# Designing an antibody against Prophage CP4-57 regulatory protein

The target is Prophage CP4-57 regulatory protein from Methylomonas: MAKNIIMLLRFAAASEATGRPRTSFYRAIKAGLLPPPIKIGEASAWPSNEIEIINKAFIAGKSELEIKQLVSDLVAARAHAA

The starting antibody Fv, numbered sequentially along each chain: VH: QVQLQESGPGLVKPSETLSLTCTVSGGSISSSNRSWGWIRQPPGKGLEWIGSIFSSGITFYNPSLKSRVTISVDTSKNQFSLKMNSMTAADTAVYYCARQRVTQPLRDIRPGGIYFDYWGQGTLVTVSS VL: QSALTQPPSVSGAPGQRVAISCTGSSAVRLSRHGAHWYQQLPRTAPKLLIYGLNKRASGVPDRFSGSQSGTSASLVITGLQPEDEADYFCQSLDSSLKMLVFGTGTKVTVL

A model of the two together, with the target as the first chain:
Amino acid sequence: MAKNIIMLLRFAAASEATGRPRTSFYRAIKAGLLPPPIKIGEASAWPSNEIEIINKAFIAGKSELEIKQLVSDLVAARAHAA
Amino acid sequence: QVQLQESGPGLVKPSETLSLTCTVSGGSISSSNRSWGWIRQPPGKGLEWIGSIFSSGITFYNPSLKSRVTISVDTSKNQFSLKMNSMTAADTAVYYCARQRVTQPLRDIRPGGIYFDYWGQGTLVTVSS
Amino acid sequence: QSALTQPPSVSGAPGQRVAISCTGSSAVRLSRHGAHWYQQLPRTAPKLLIYGLNKRASGVPDRFSGSQSGTSASLVITGLQPEDEADYFCQSLDSSLKMLVFGTGTKVTVL
Repeated sequence: MAKNIIMLLRFAAASEATGRPRTSFYRAIKAGLLPPPIKIGEASAWPSNEIEIINKAFIAGKSELEIKQLVSDLVAARAHAA
Repeated sequence: QVQLQESGPGLVKPSETLSLTCTVSGGSISSSNRSWGWIRQPPGKGLEWIGSIFSSGITFYNPSLKSRVTISVDTSKNQFSLKMNSMTAADTAVYYCARQRVTQPLRDIRPGGIYFDYWGQGTLVTVSS
Repeated sequence: QSALTQPPSVSGAPGQRVAISCTGSSAVRLSRHGAHWYQQLPRTAPKLLIYGLNKRASGVPDRFSGSQSGTSASLVITGLQPEDEADYFCQSLDSSLKMLVFGTGTKVTVL
């Protein structure tokens, strides 16, 4: 079975994927519950694998502290993909 | 000051599984942005990265070893561990644990760097036939 | 597949300057990911010397410096001391294989 492609989600897709409208979405980024975007030229995008991992943590009932730690680790882990 | 200490058997039989543990002291393994690595060095030879783990459990492995390596973290014991299956004589080496640091993986043109600032003393693992 | 190539050995008299090269393939972009340098004294663990943009680790004398450009990097030791006799390794990221890679190592001999 072929592996799923990691998608770079623009705001509308990322908003839908997290269940967060714009105000909640950017508030979550500020609070460290969602990662900051990467840039594709001038555009912002969110890696779909990171969103998936965070969504699974929320579904599993992880605390906000645990999710902030996970998000911080996901941002740092981007260095391995460079 | 963070200190790392490897522990585990010094002798492993061929085809068996190596299990090593790294105990971290002088700091918390669960601090955010902390990652931890395993590196090995066959006697008289160079260094080989085995893999790395973040405190949240995110892992990265050397592709040539990935099929037989598992790295895990136990935050309650302030430890992380290496399990390597199907050991052979070629796996005889000094095994190091180390703290991994990541410089900013931000912005699309910024340099990102991954390096190891604190190392354990190493433990020799011999695979004898 | 990718390797960071270093000369097997370099030597110098006390007080002299030595330089250790580290050359990667196109997949190892040392100017982007940095070239990090480690000293390994005999029978000891590696110790970080240089990281990031030519930053020295805590306790490392200013006679150690590093640089990187493209797929090349260099560690320079000025004022060579007898205690600098050791193995030196560079390290970076191979972006093609998505793995951390160490150089082949260089033995520094103080004459």

All structures and outcomes here are model predictions, not experimental measurements.

## The heavy-chain loops along the target helix

What does heavy-chain R34Y+F54S do? R34, in CDR-H1, has no stable target contact, while F54, in CDR-H2, rests against target D73, A76, A77 and H80.

Prediction: The pair greatly diminishes binding, and no reliable pose emerges. Serine probably cannot cover the surface the ring did, though R34Y may contribute.

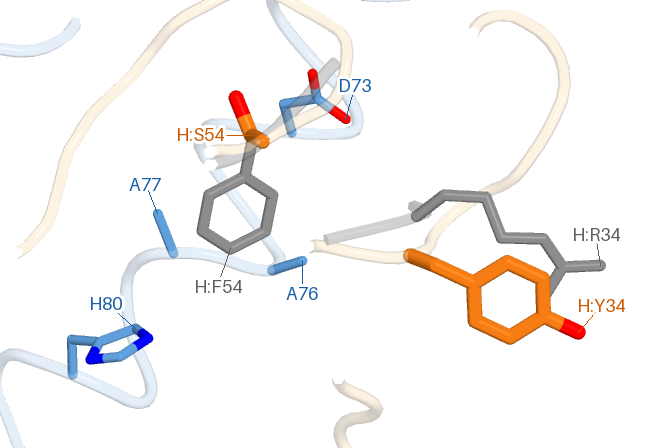
Heavy-chain R34Y+F54S overlaid on the earlier pose near target D73, A76, A77 and H80, with old side chains gray, new ones orange and the target blue. These views use one predicted model apiece and draw its polar contacts as dashes; the text goes by what most predictions agree on, which may be fewer bonds.

How about heavy-chain F54Q+Q100R? This replaces the same ring, along with a CDR-H3 glutamine that hydrogen-bonds to target H80.

Prediction: These substitutions are very harmful, leaving the pose uncertain. Two losses involving F54 suggest that the alanine-rich helix face prefers a ring, but neither isolates it.

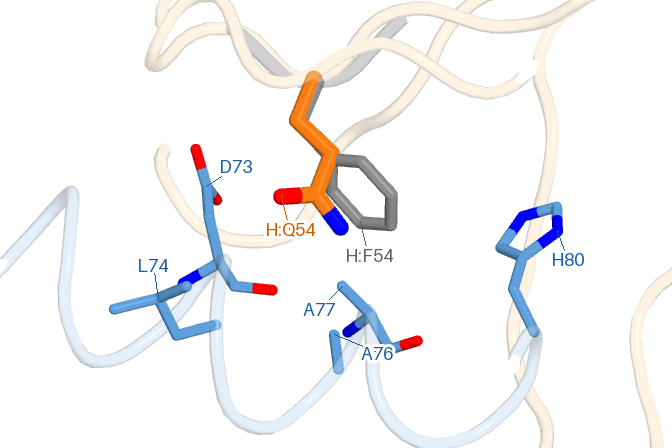
Heavy-chain F54Q overlaid on the earlier pose near target D73, A76, A77 and H80.

What happens with heavy-chain S32K+S55P? S32 grazes target Q69, S72 and D73, and S55 hydrogen-bonds to D73.

Prediction: Binding gets a boost, and this becomes the working design. P55 packs against target Q69 and K32 brushes S72, while heavy-chain V102 loses target A76. Proline may stiffen CDR-H2 enough to repay the lost hydrogen bond, although the credit could belong to either substitution.

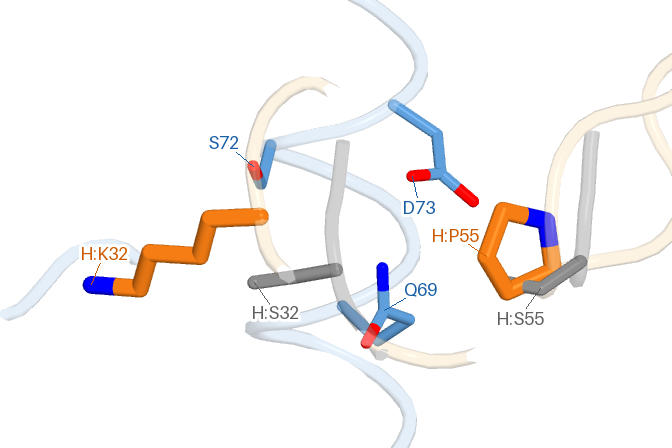
Heavy-chain S32K+S55P beside target Q69, S72 and D73.

## CDR-H2 and the light-chain CDR-L3

What follows from heavy-chain S56G + light-chain K98G? S56 nestles against target L70 and D73, hydrogen-bonding to D73 through both backbone and side chain. K98 has no lasting contact.

Prediction: The combination is severely harmful, with no dependable pose. Glycine at heavy-chain 56 removes packing and may loosen the loop.

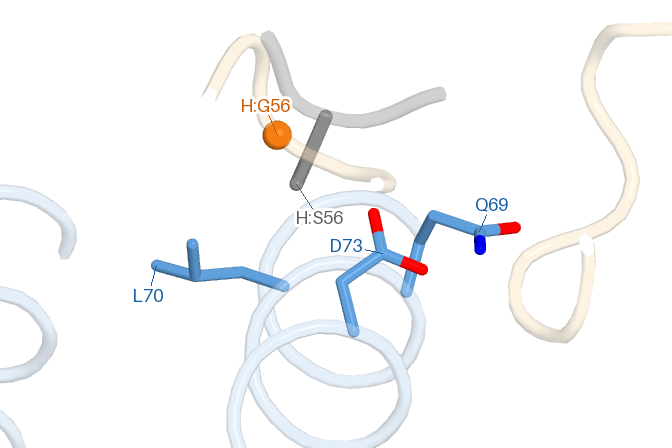
Heavy-chain S56G overlaid on the earlier pose near target Q69, L70 and D73.

And light-chain S95A+K98G? The same lysine changes, now with a serine that skims target A82.

Prediction: This pair is harmless but brings no gain. A95 still skims A82, G98 brushes target H80 and A82, and light-chain L93 loses its packing on A82. Tolerance of K98G here points to S56G as the previous design's problem.

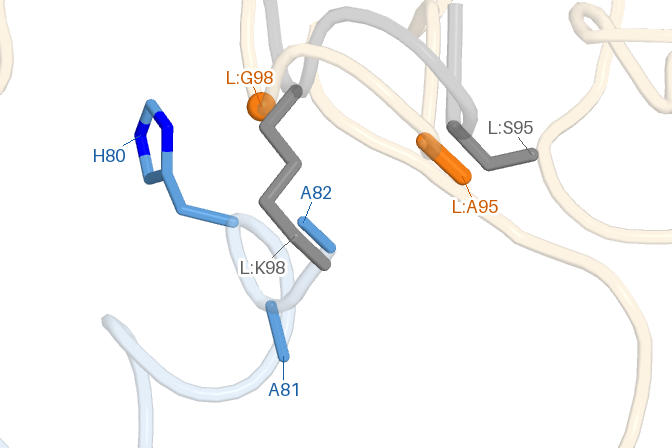
Light-chain S95A+K98G near target H80, A81 and A82.

What does heavy-chain I58E+P111G bring? I58 lies against target L70, D73 and L74, while P111, in CDR-H3, just reaches A79 and A82.

Prediction: Binding is sharply diminished, and the antibody adopts a different pose. There, E58 forms a salt bridge with target K56 but sits near the like-charged E52, and G111 has no stable contact. A carboxylate probably suits the original patch of leucines and aspartate poorly.

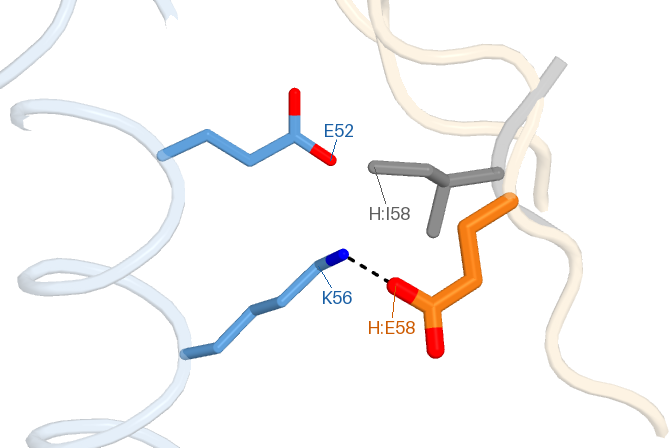
Heavy-chain I58E near target E52 and K56, with the old binder overlaid on the new pose.

How does heavy-chain S56Y+R107L fare? S56 sits against target L70 and D73, whereas R107, in CDR-H3, makes no regular contact.

Prediction: It proves very harmful, and the pose cannot be placed with confidence. Tyrosine is probably too bulky so close to the helix, though R107L is not tested alone.

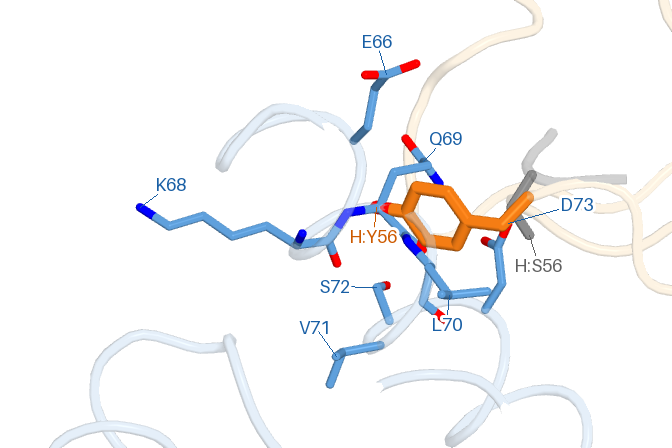
Heavy-chain S56Y overlaid on the earlier pose near target Q69, L70, S72 and D73.

## CDR-H3 and the edges of the interface

What comes of heavy-chain R101E + light-chain S31A? Neither original residue, in CDR-H3 and CDR-L1 respectively, steadily touches the target.

Prediction: The pair is helpful and joins S32K+S55P in the working design. Neither new residue makes a steady contact, but others shift. In the heavy chain, Q104 gains a hydrogen bond to the target V75 backbone, S56 packs against target Q69, and V102 trades target A79 for A76. Heavy-chain F54 and Q100 release target H80. An indirect reshaping of the loops is plausible, with either substitution responsible.

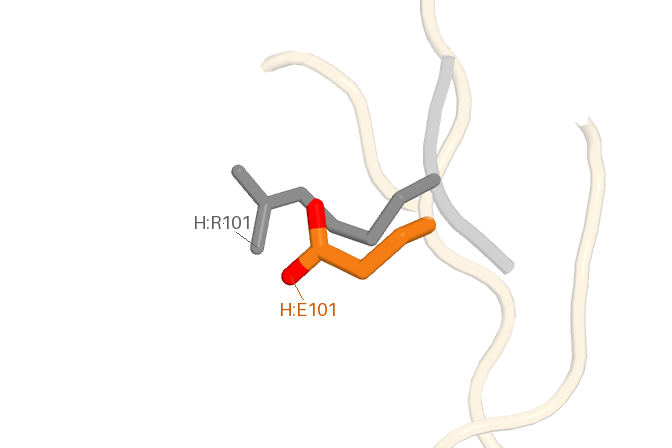
Heavy-chain R101E, with no target residue close enough to draw.

What about heavy-chain G112T + light-chain K98G? G112 has no stable contact, and K98 now grazes target H80.

Prediction: Binding is essentially unchanged. T112 finds no partner, while the G98 backbone hydrogen-bonds to H80. Heavy-chain Q104 picks up packing on target V75 but loses A79 and its bonds to the V75 and A76 backbone, so gains and losses may cancel.

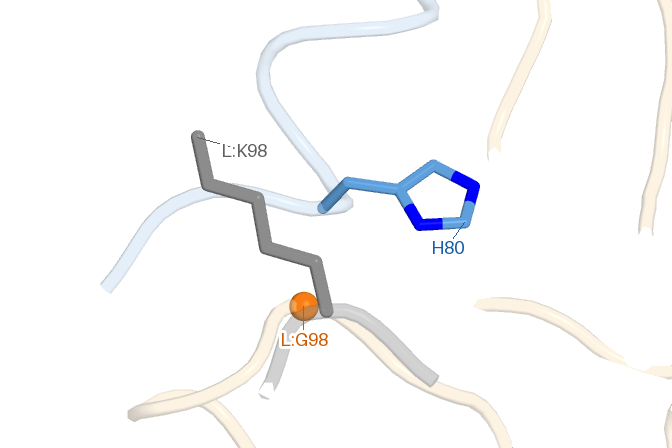
Light-chain K98G beside target H80.

Does heavy-chain S31V + light-chain S95A change anything? S31 lightly touches target Q69 and D73, and S95 does the same at H80 and A82.

Prediction: The substitutions are harmless, without being helpful. V31 hydrogen-bonds to target Q69 through its backbone, and A95 skims H80 through A82. Both probably lie too far out to matter much.

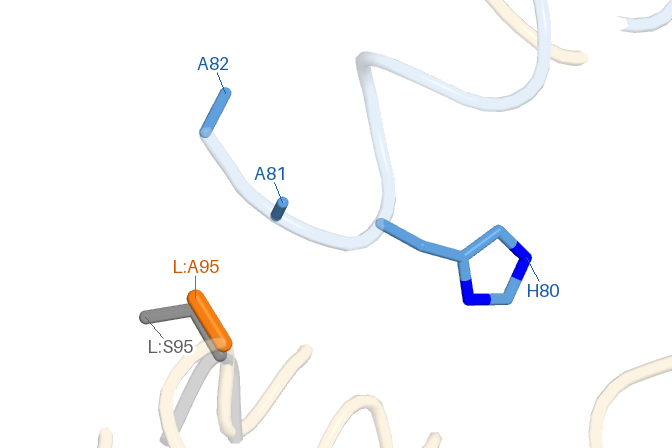
Light-chain S95A near target H80, A81 and A82.

Where does heavy-chain T103H + light-chain K98R lead? T103 brushes target A79, and K98 brushes H80.

Prediction: Binding stays about level. The new residues keep those faint contacts, and heavy-chain Q104 loses its bond to the target A76 backbone. Both positions seem to have room for larger side chains but little use for them.

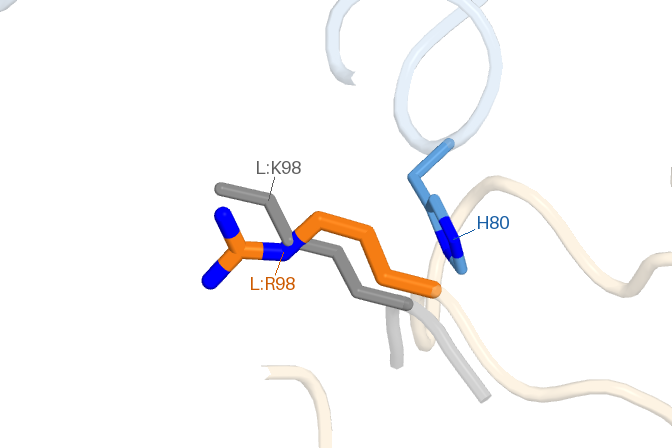
Light-chain K98R beside target H80.

## Around target Q69, D73 and H80

What is the effect of heavy-chain S56D + light-chain L93I? S56 contacts target Q69 and L70 and hydrogen-bonds to D73, while L93 leans on H80.

Prediction: Binding is greatly diminished, and no trustworthy pose remains. Aspartate would face the negative charge of target D73, a likely cause, though L93I may add to the damage.

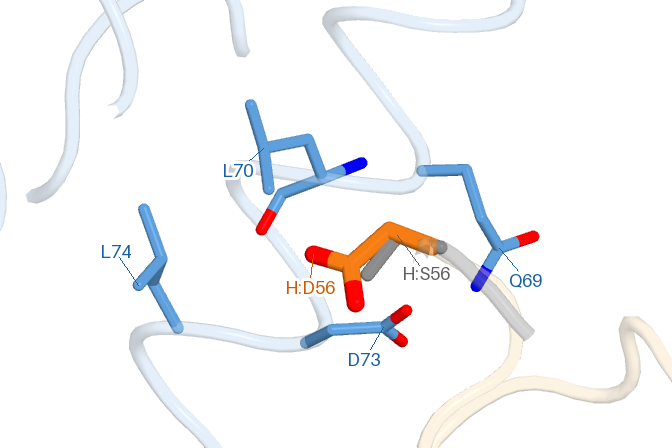
Heavy-chain S56D overlaid on the earlier pose near target Q69, L70, D73 and L74.

And heavy-chain S31R+S56A? S31 grazes target Q69 and D73, while S56 gives up the hydroxyl that bonds to D73.

Prediction: This is harmless, with binding about the same. A56 retains the packing and the backbone hydrogen bond, and the R31 backbone bonds to target Q69. Unless R31 is compensating, the hydroxyl is dispensable. Alongside the glycine, tyrosine and aspartate results, this suggests that heavy-chain 56 needs a small, uncharged side chain.

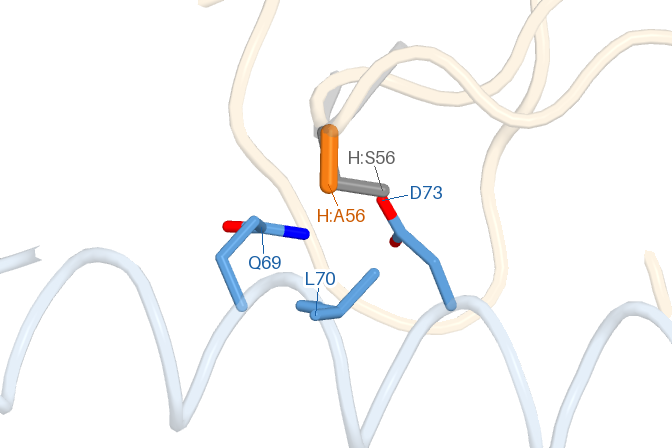
Heavy-chain S56A against target Q69, L70 and D73.

What does heavy-chain N33I+P55W do? N33 lightly touches target S72 and A76, and P55 packs against Q69.

Prediction: The pair is strongly harmful. W55 still meets Q69, but I33 has no steady contact. Heavy-chain Q104 and light-chain R32 lose their hydrogen bonds to the target backbone, while heavy-chain F54 and Q100 regain target H80 and light-chain L93 regains A82. Either substitution may have shifted the loops, but the contacts do not clearly explain so large a drop.

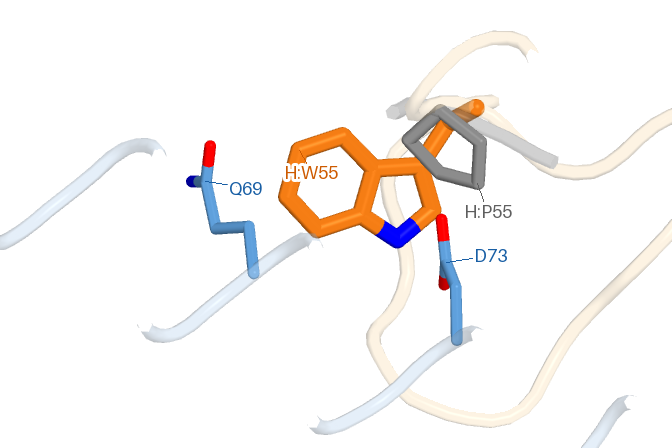
Heavy-chain P55W near target Q69 and D73.

How does heavy-chain F54Y + light-chain S95T do? F54 covers target D73, A76 and A77, and S95 skims H80 and A82.

Prediction: There is no appreciable change in binding. Y54 keeps target D73 and A77, loses A76, and both packs against and hydrogen-bonds to H80. T95 remains peripheral. Unlike serine and glutamine, tyrosine preserves the ring, which probably matters more than the added bond.

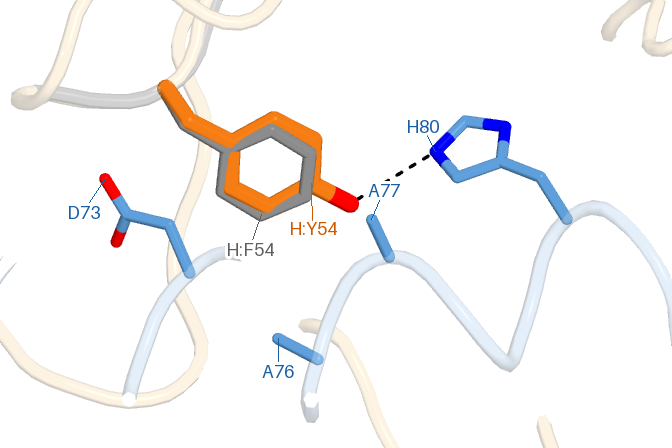
Heavy-chain F54Y near target D73, A76, A77 and H80.

## What this target wants

The best design carries heavy-chain S32K+S55P+R101E and light-chain S31A, and is predicted to bind far better than the start, with a confidently modelled interface: VH: QVQLQESGPGLVKPSETLSLTCTVSGGSISSKNRSWGWIRQPPGKGLEWIGSIFPSGITFYNPSLKSRVTISVDTSKNQFSLKMNSMTAADTAVYYCARQEVTQPLRDIRPGGIYFDYWGQGTLVTVSS VL: QSALTQPPSVSGAPGQRVAISCTGSSAVRLARHGAHWYQQLPRTAPKLLIYGLNKRASGVPDRFSGSQSGTSASLVITGLQPEDEADYFCQSLDSSLKMLVFGTGTKVTVL

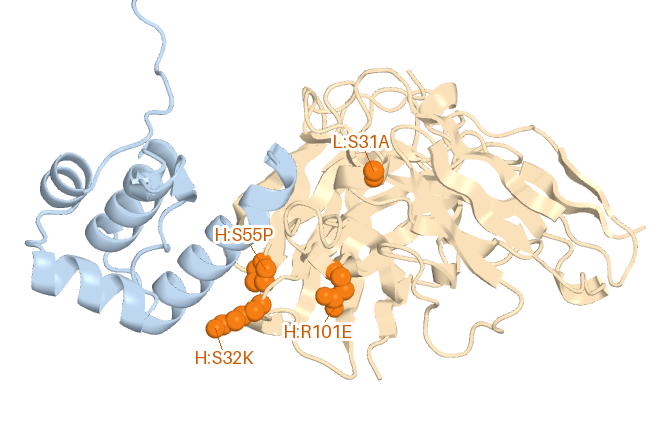
The final complex, with the target pale blue, the binder pale orange and side chains that differ from the start as orange spheres.

The predictions favor a binder that runs CDR-H2 along the target helix from Q69 to H80. In the heavy chain, that means an aromatic ring at 54, serine or alanine at 56 with its backbone bonded to target D73, and hydrophobic I58 against target L70 and L74. Proline at 55 and glutamate at 101 are favored together with their partners, heavy-chain K32 and light-chain A31.

Further along, heavy-chain F60, V102, P105 and I114 pack against the target's alanines and H80, and Q104 hydrogen-bonds to its backbone. Light-chain R32, H33 and L93 hold the target's C-terminal end. Most of these positions are untested, whereas heavy-chain 31 and 103 and light-chain 95 and 98 accept substitutions with little predicted effect.

With the caveat that every substitution comes in a pair, the predictions argue against removing the ring at heavy-chain 54, putting glycine or a bulky residue at 56, combining N33I with P55W, or placing a negative charge at 56 or 58 beside target D73.